Scientist: A phenylalanine on one of the target's helices offers its ring to two antibody chains at once. The target is a DUF5071 domain-containing protein from Paenibacillus: MTESNHLIPKSKFDFGAIQRLQQLDPQALIPILSELLVWLQDINWPVAIPMSKILLIVPNEIVPHVRNVLHTNDSEWIEWCLQYIVSFLPVALIRKLEPELQRIAYSPTKEEVEGESHLTAQELLQTLDNH

The starting antibody Fv is: VH: DVQLQESGPSLVKPSQTLSLTCSVTGDSITDDLWSWIRKFPGNRLEYMGYVGYRGDASYNPSLKSRISITRDTSKNQYYLDLNSVTTEDTATYYCANYQGFYWGQGTLVTVSA VL: DIVLTQSPATLSVTPGNSVSLSCRASQSVDDGLHWYQQKSHESPRLLIKFATTLESGIPSRFSGSGSGTDFTLSINSVETEDFGMYFCQQTSTELITFGGGTKLEIK

HC and LC mark its heavy and light chains, each numbered sequentially, and unlabelled residues are the target's.

Colleague: That ring is Phe15. All structures and outcomes here are computed predictions, not measurements.

Scientist: HC Tyr53, in CDR-H2, rests on Pro46 and Ile49 and hydrogen-bonds to the Pro46 backbone. HC Gln99, in CDR-H3, touches Phe15. Is HC Tyr53→Arg + HC Gln99→Thr bad news for predicted binding?

Colleague: Yes, very bad. The arginine keeps Ile49 but trades Pro46 for backbone hydrogen bonds with Ile43 and Asn44. The threonine still touches Phe15. Losing the ring against proline may hurt, but the edits aren't separated.

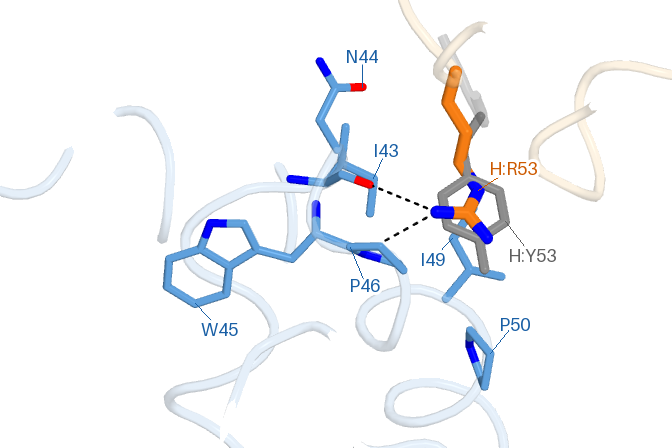
HC Tyr53→Arg near Ile43, Asn44, Pro46 and Ile49, with the old side chain gray, the new one orange and target residues blue. In every panel, a dashed line is a polar contact in that particular model; the description keeps to bonds found in a majority of the models.

Scientist: HC Tyr98 also lies against Phe15. How does HC Tyr98→Phe + HC Gln99→Tyr change predicted affinity?

Colleague: It probably lowers it. Both rings meet Phe15, and HC Phe98 also reaches Pro46, so the contacts don't explain the loss.

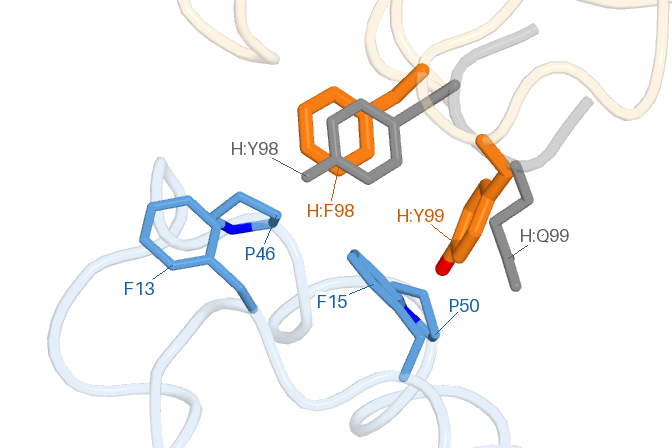
HC Tyr98→Phe + HC Gln99→Tyr beside Phe15 and Pro46.

Scientist: LC Phe50, in CDR-L2, covers Phe15, Gly16 and Gln19. In the model, does LC Phe50→Tyr tighten or loosen the complex?

Colleague: It loosens it. The tyrosine covers the same residues. Perhaps its hydroxyl loses water without gaining a hydrogen-bond partner.

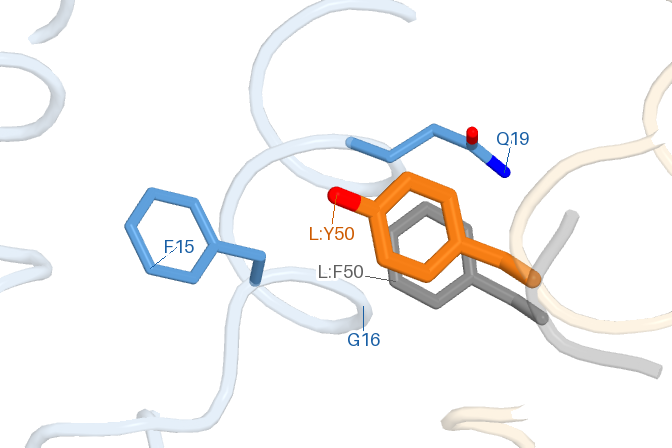
LC Phe50→Tyr against Phe15, Gly16 and Gln19.

Scientist: Back to HC Tyr53, on Pro46 and Ile49. Is HC Tyr53→Lys alone bad news for predicted binding?

Colleague: Yes. The lysine lies on Ile43, Trp80 and Tyr84, hydrogen-bonding to Gln83 and, through backbone, Asn44. HC Thr30 gains a backbone hydrogen bond with Tyr84, and HC Arg54 a salt bridge with Glu76. Apparently these don't repay what the tyrosine provides.

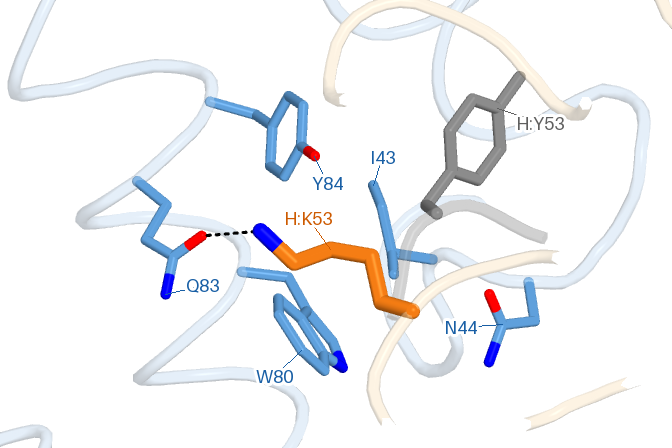
HC Tyr53→Lys near Ile43, Trp80, Gln83 and Tyr84, with the old binder laid onto the new pose.

Scientist: HC Asp56, in CDR-H2, only grazes Asn44, while LC Phe50 sits on Phe15, Gly16 and Gln19. What does HC Asp56→Asn + LC Phe50→Leu do to predicted affinity?

Colleague: It probably raises it, and this becomes the working design. HC Asn56 settles against Asn44, and the leucine keeps the ring's partners. A neutral amide may be easier to bury than a carboxylate, though either edit could be responsible.

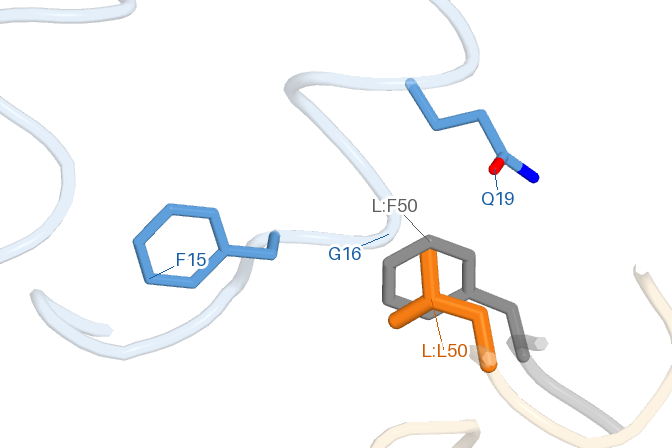
LC Phe50→Leu against Phe15, Gly16 and Gln19.

Scientist: The working design still has HC Tyr53 on Pro46 and Ile49, and HC Gln99 on Phe15. Does HC Tyr53→Arg + HC Gln99→Tyr tighten or loosen the modelled complex?

Colleague: It loosens it greatly. The arginine touches Ile43, Ile49 and Tyr84, with hydrogen bonds to Asn44 and Tyr84. The new tyrosine keeps Phe15 and bonds to the Phe13 backbone. But HC Arg54 loses its bond to Gln83 and HC Asn56 leaves Asn44, so disturbed neighbours may be the cost.

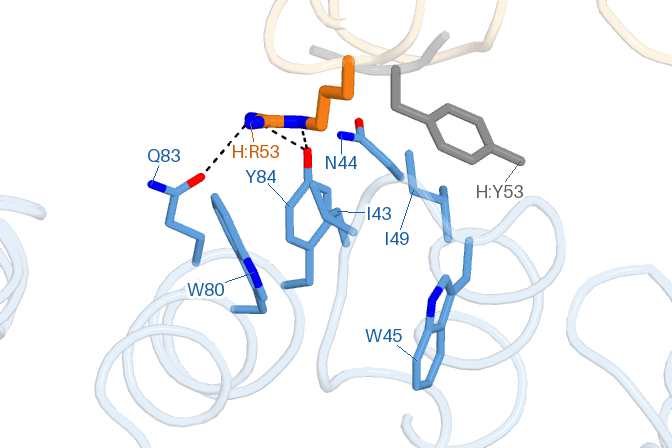
HC Tyr53→Arg among Ile43, Asn44, Ile49 and Tyr84.

Scientist: LC Leu50 covers Phe15, Gly16 and Gln19, and LC Thr91, in CDR-L3, just brushes Phe13. Is LC Leu50→Phe + LC Thr91→Met bad news for predicted binding?

Colleague: No, neither good nor bad. Both keep the same contacts, while HC Asp31 gains Ile49 and a salt bridge with Lys53. This hints that HC Asn56 matters more than the leucine in the earlier gain, but the methionine clouds the comparison.

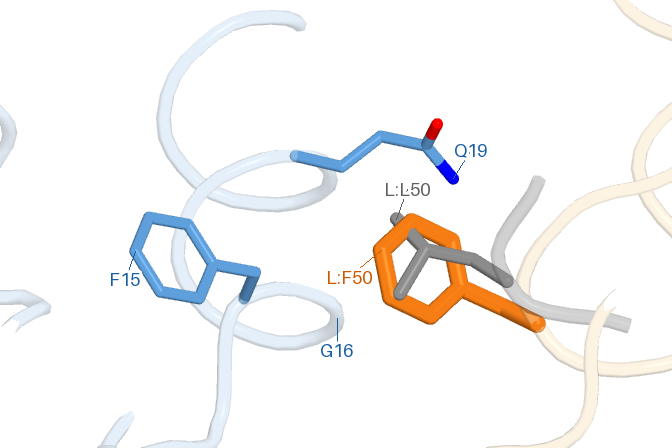
LC Leu50→Phe against Phe15, Gly16 and Gln19.

Scientist: HC Arg54, in CDR-H2, lies along Ile43 and Trp80 and hydrogen-bonds to Gln83 and Tyr84. How does HC Arg54→Lys change predicted affinity?

Colleague: It probably leaves it unchanged, so arginine stays. Lysine keeps those contacts and also leans on Tyr84. A long chain with a positive, hydrogen-donating tip seems sufficient.

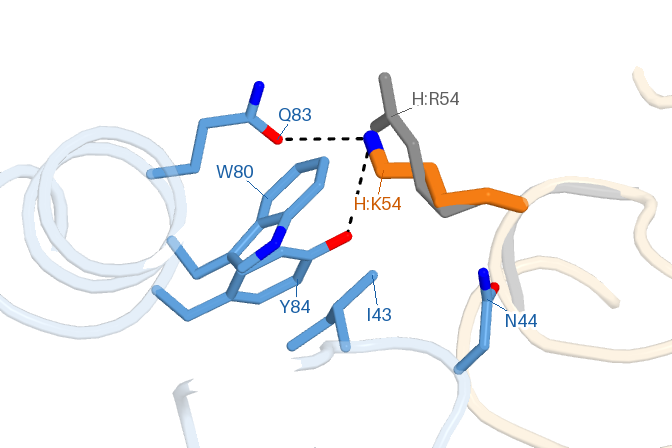
HC Arg54→Lys beside Ile43, Trp80, Gln83 and Tyr84.

Scientist: Take HC Tyr53 again, with its hold on Pro46 and Ile49. In the model, does HC Tyr53→Glu tighten or loosen the complex?

Colleague: It tightens it, and the edit joins the working design. Glutamate lies against Ile43, Trp80 and Tyr84, with a hydrogen bond to Tyr84 and a backbone one with Asn44. HC Thr30 also bonds to Tyr84, while HC Arg54 gives up Ile43 and Gln83 and bonds to the Gly115 backbone. Lysine reaches this patch too, so getting there isn't enough. The carboxylate may pair especially well with the Tyr84 hydroxyl.

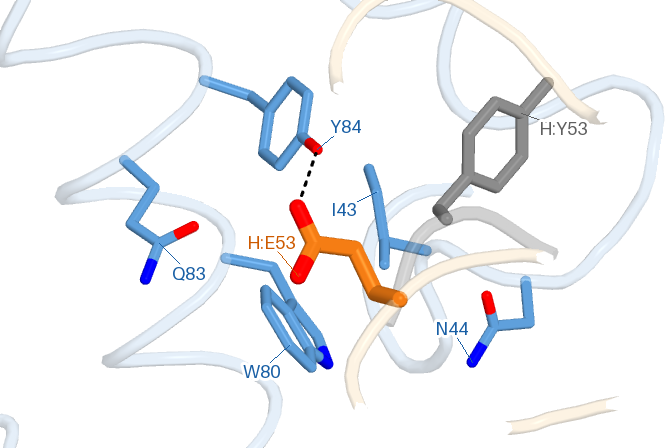
HC Tyr53→Glu near Ile43, Asn44, Trp80 and Tyr84, with the old binder laid onto the new pose.

Scientist: HC Tyr98 now spans Phe15 and Pro46. Is HC Tyr98→Val bad news for predicted binding?

Colleague: Yes. Valine makes no consistent contact with the target. It is probably too short to bridge those rings.

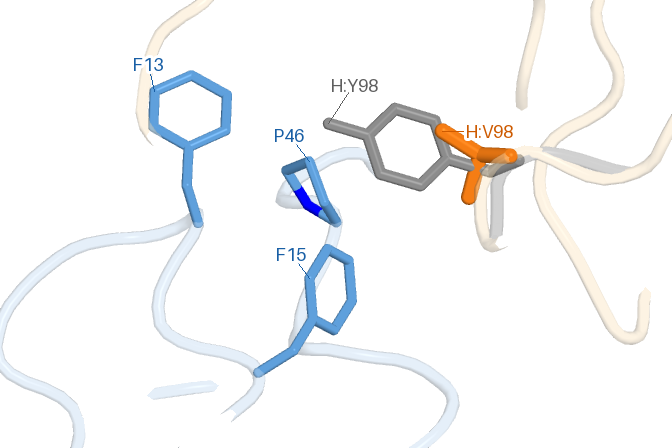
HC Tyr98→Val near Phe15 and Pro46.

Scientist: HC Leu33, in CDR-H1, presses on Pro46, and LC Thr91 skims Phe13. What happens to predicted affinity with HC Leu33→Thr + LC Thr91→Leu?

Colleague: It probably falls sharply. The model can't place the antibody reliably, so there are no contacts to read. Since methionine is tolerated at LC position 91, I suspect the lost hydrophobic cover on Pro46, though neither edit is isolated.

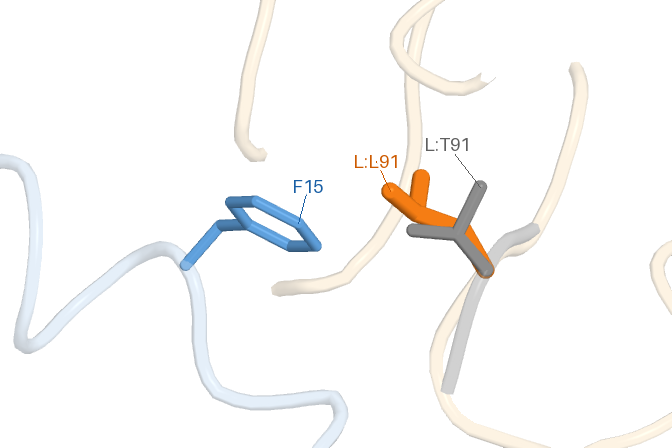
LC Thr91→Leu near Phe15, with the variant laid onto the earlier design's pose.

Scientist: HC Tyr50, in CDR-H2, makes only glancing contact with Asn44 and Pro46. Does HC Tyr50→Met tighten or loosen the modelled complex?

Colleague: It loosens it. Methionine finds no lasting target contact. The rigid ring may support neighbouring binder residues, since its own contacts seem too faint to explain this.

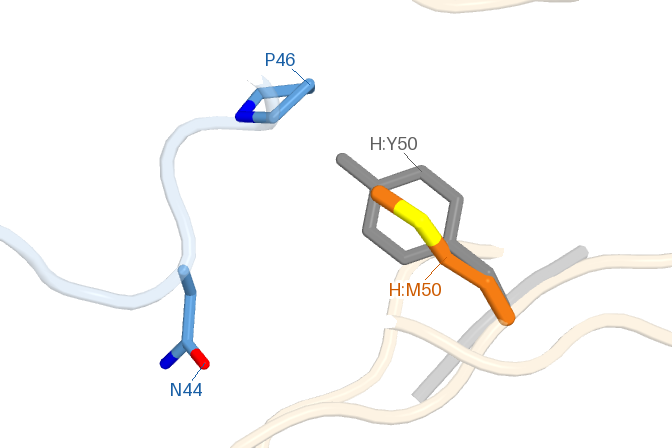
HC Tyr50→Met near Asn44 and Pro46.

Scientist: HC Glu53 holds Ile43, Asn44, Trp80 and Tyr84, while LC Thr93, in CDR-L3, hardly meets Phe13. Is HC Glu53→Phe + LC Thr93→Phe bad news for predicted binding?

Colleague: Yes, very bad. HC Phe53 touches only Ile49, and LC Phe93 still hardly meets Phe13. HC Arg54 regains Ile43 but loses Gly115, and HC Thr30 loses Tyr84. Dismantling those hydrogen bonds is a plausible cause, though the LC edit may contribute.

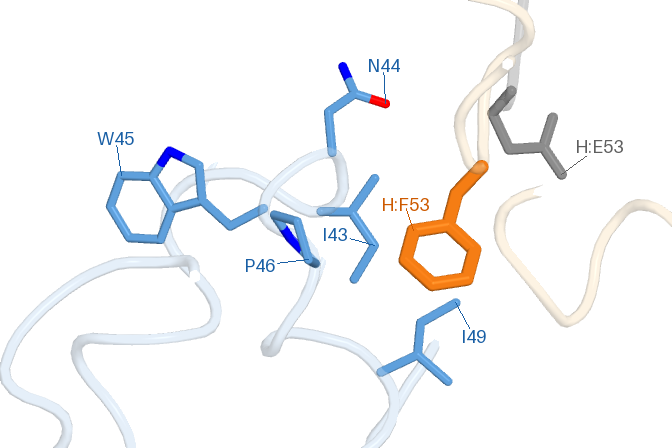
HC Glu53→Phe near Ile43, Asn44 and Ile49, with the old binder laid onto the new pose.

Scientist: LC Asp31, in CDR-L1, sits close to Asp14, which shares its charge. How does LC Asp31→Phe change predicted affinity?

Colleague: It probably lowers it. The repulsion goes, but the ring finds no stable partner. The aspartate forms a salt bridge with Arg20 in the starting design, so some attraction may persist; the current contacts don't settle it.

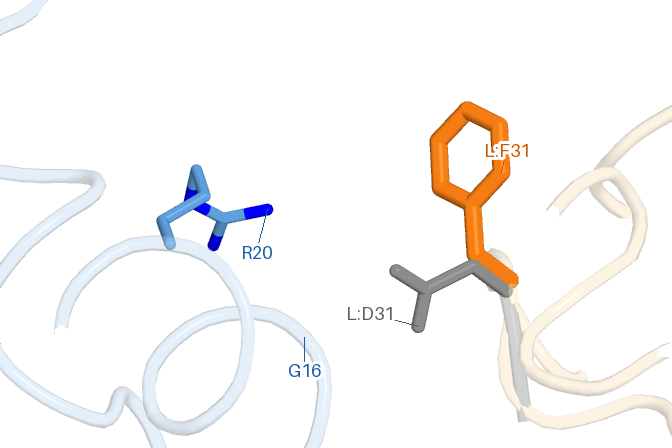
LC Asp31→Phe near Gly16 and Arg20.

Scientist: LC Thr53, in CDR-L2, rests on Gln19 and hydrogen-bonds to it. In the model, does LC Thr53→Tyr tighten or loosen the complex?

Colleague: Neither; it is about the same, and threonine stays. Tyrosine lies on Gln19 without the hydrogen bond, so its broader surface may compensate.

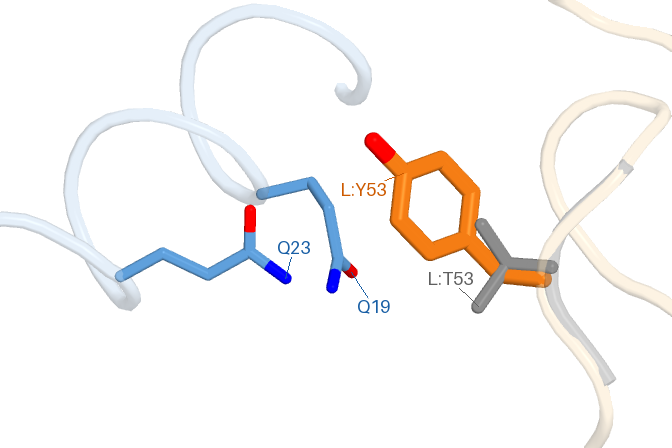
LC Thr53→Tyr beside Gln19 and Gln23.

Scientist: HC Glu53 remains on Ile43, Asn44, Trp80 and Tyr84, and HC Gln99 on Phe15. Is HC Glu53→Arg + HC Gln99→Thr bad news for predicted binding?

Colleague: No, it makes little difference, and the working design stands. Arginine lies on Ile43 and Trp80, keeps the Asn44 backbone bond and hydrogen-bonds to Gln83 and Tyr84. Threonine keeps Phe15, and HC Leu33 gains Asn44. The same pair fares very poorly in the starting design, where arginine misses Trp80 and Tyr84. So negative charge seems dispensable, and the surrounding sequence seems to matter.

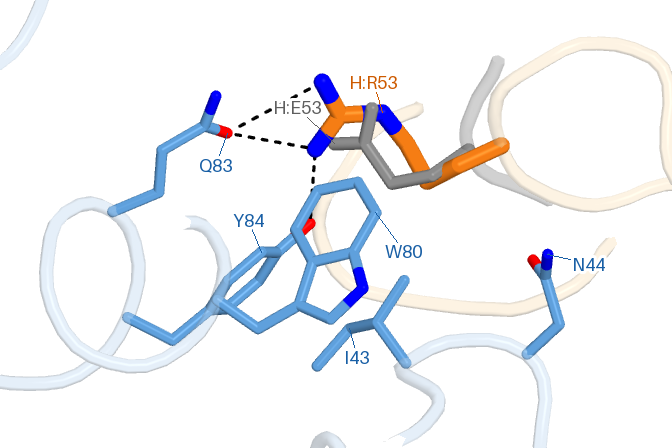
HC Glu53→Arg among Ile43, Asn44, Trp80, Gln83 and Tyr84.

Scientist: With HC Glu53 on that same patch and HC Tyr98 across Phe15 and Pro46, what does HC Glu53→Tyr + HC Tyr98→Phe do to predicted affinity?

Colleague: It probably lowers it. The tyrosine returns to Pro46 and Ile49, and the phenylalanine holds only Phe15. HC Arg54 again trades Gly115 for Ile43, and HC Thr30 loses Tyr84. Undoing the beneficial glutamate edit likely explains at least part of the loss.

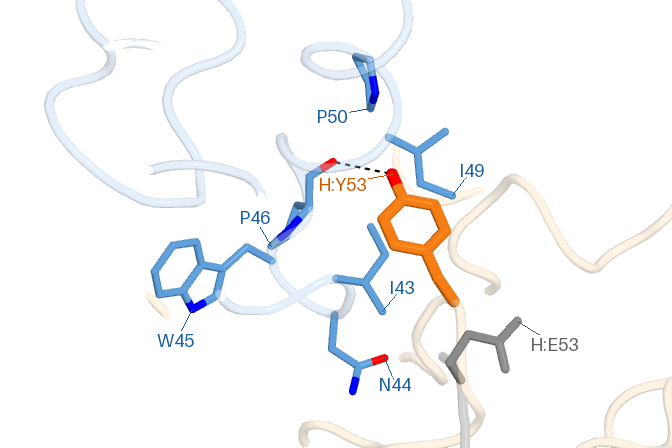
HC Glu53→Tyr near Pro46 and Ile49, with the old binder laid onto the new pose.

Scientist: Which design is best overall?

Colleague: The one carrying HC Tyr53→Glu + HC Asp56→Asn + LC Phe50→Leu. It is predicted to bind far better than the start, with a confidently modelled interface: VH: DVQLQESGPSLVKPSQTLSLTCSVTGDSITDDLWSWIRKFPGNRLEYMGYVGERGNASYNPSLKSRISITRDTSKNQYYLDLNSVTTEDTATYYCANYQGFYWGQGTLVTVSA VL: DIVLTQSPATLSVTPGNSVSLSCRASQSVDDGLHWYQQKSHESPRLLIKLATTLESGIPSRFSGSGSGTDFTLSINSVETEDFGMYFCQQTSTELITFGGGTKLEIK

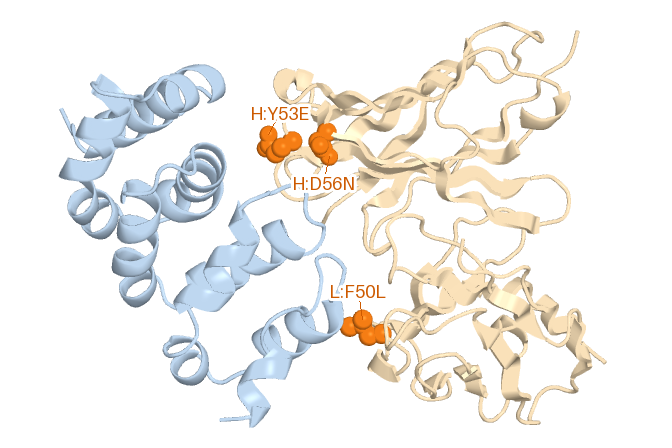
The whole final complex, target pale blue and binder pale orange, with side chains that differ from the start as orange spheres.

Scientist: What does this target want from a binder?

Colleague: The predictions favor hydrophobic cover on Phe15 and Pro46, supplied by HC Tyr98, HC Leu33 and leucine or phenylalanine at LC position 50. LC Glu94 flanks this, touching Phe13 and forming a salt bridge with Lys12, while Gln19 accepts threonine or tyrosine at LC position 53.

At Ile43, Trp80 and Tyr84, they favor a flexible side chain at HC position 53 that hydrogen-bonds to Tyr84: glutamate or, in the right setting, arginine. Beside it go a long, basic residue at HC position 54 and, less certainly, HC Asn56 against Asn44.

They disfavor rings at HC position 53, and lysine there in the starting design. They also argue against shrinking HC Tyr98 or possibly HC Leu33, putting tyrosine at LC position 50, and swapping HC Tyr50 or LC Asp31 for hydrophobic residues just because their contacts look faint or unfavorable.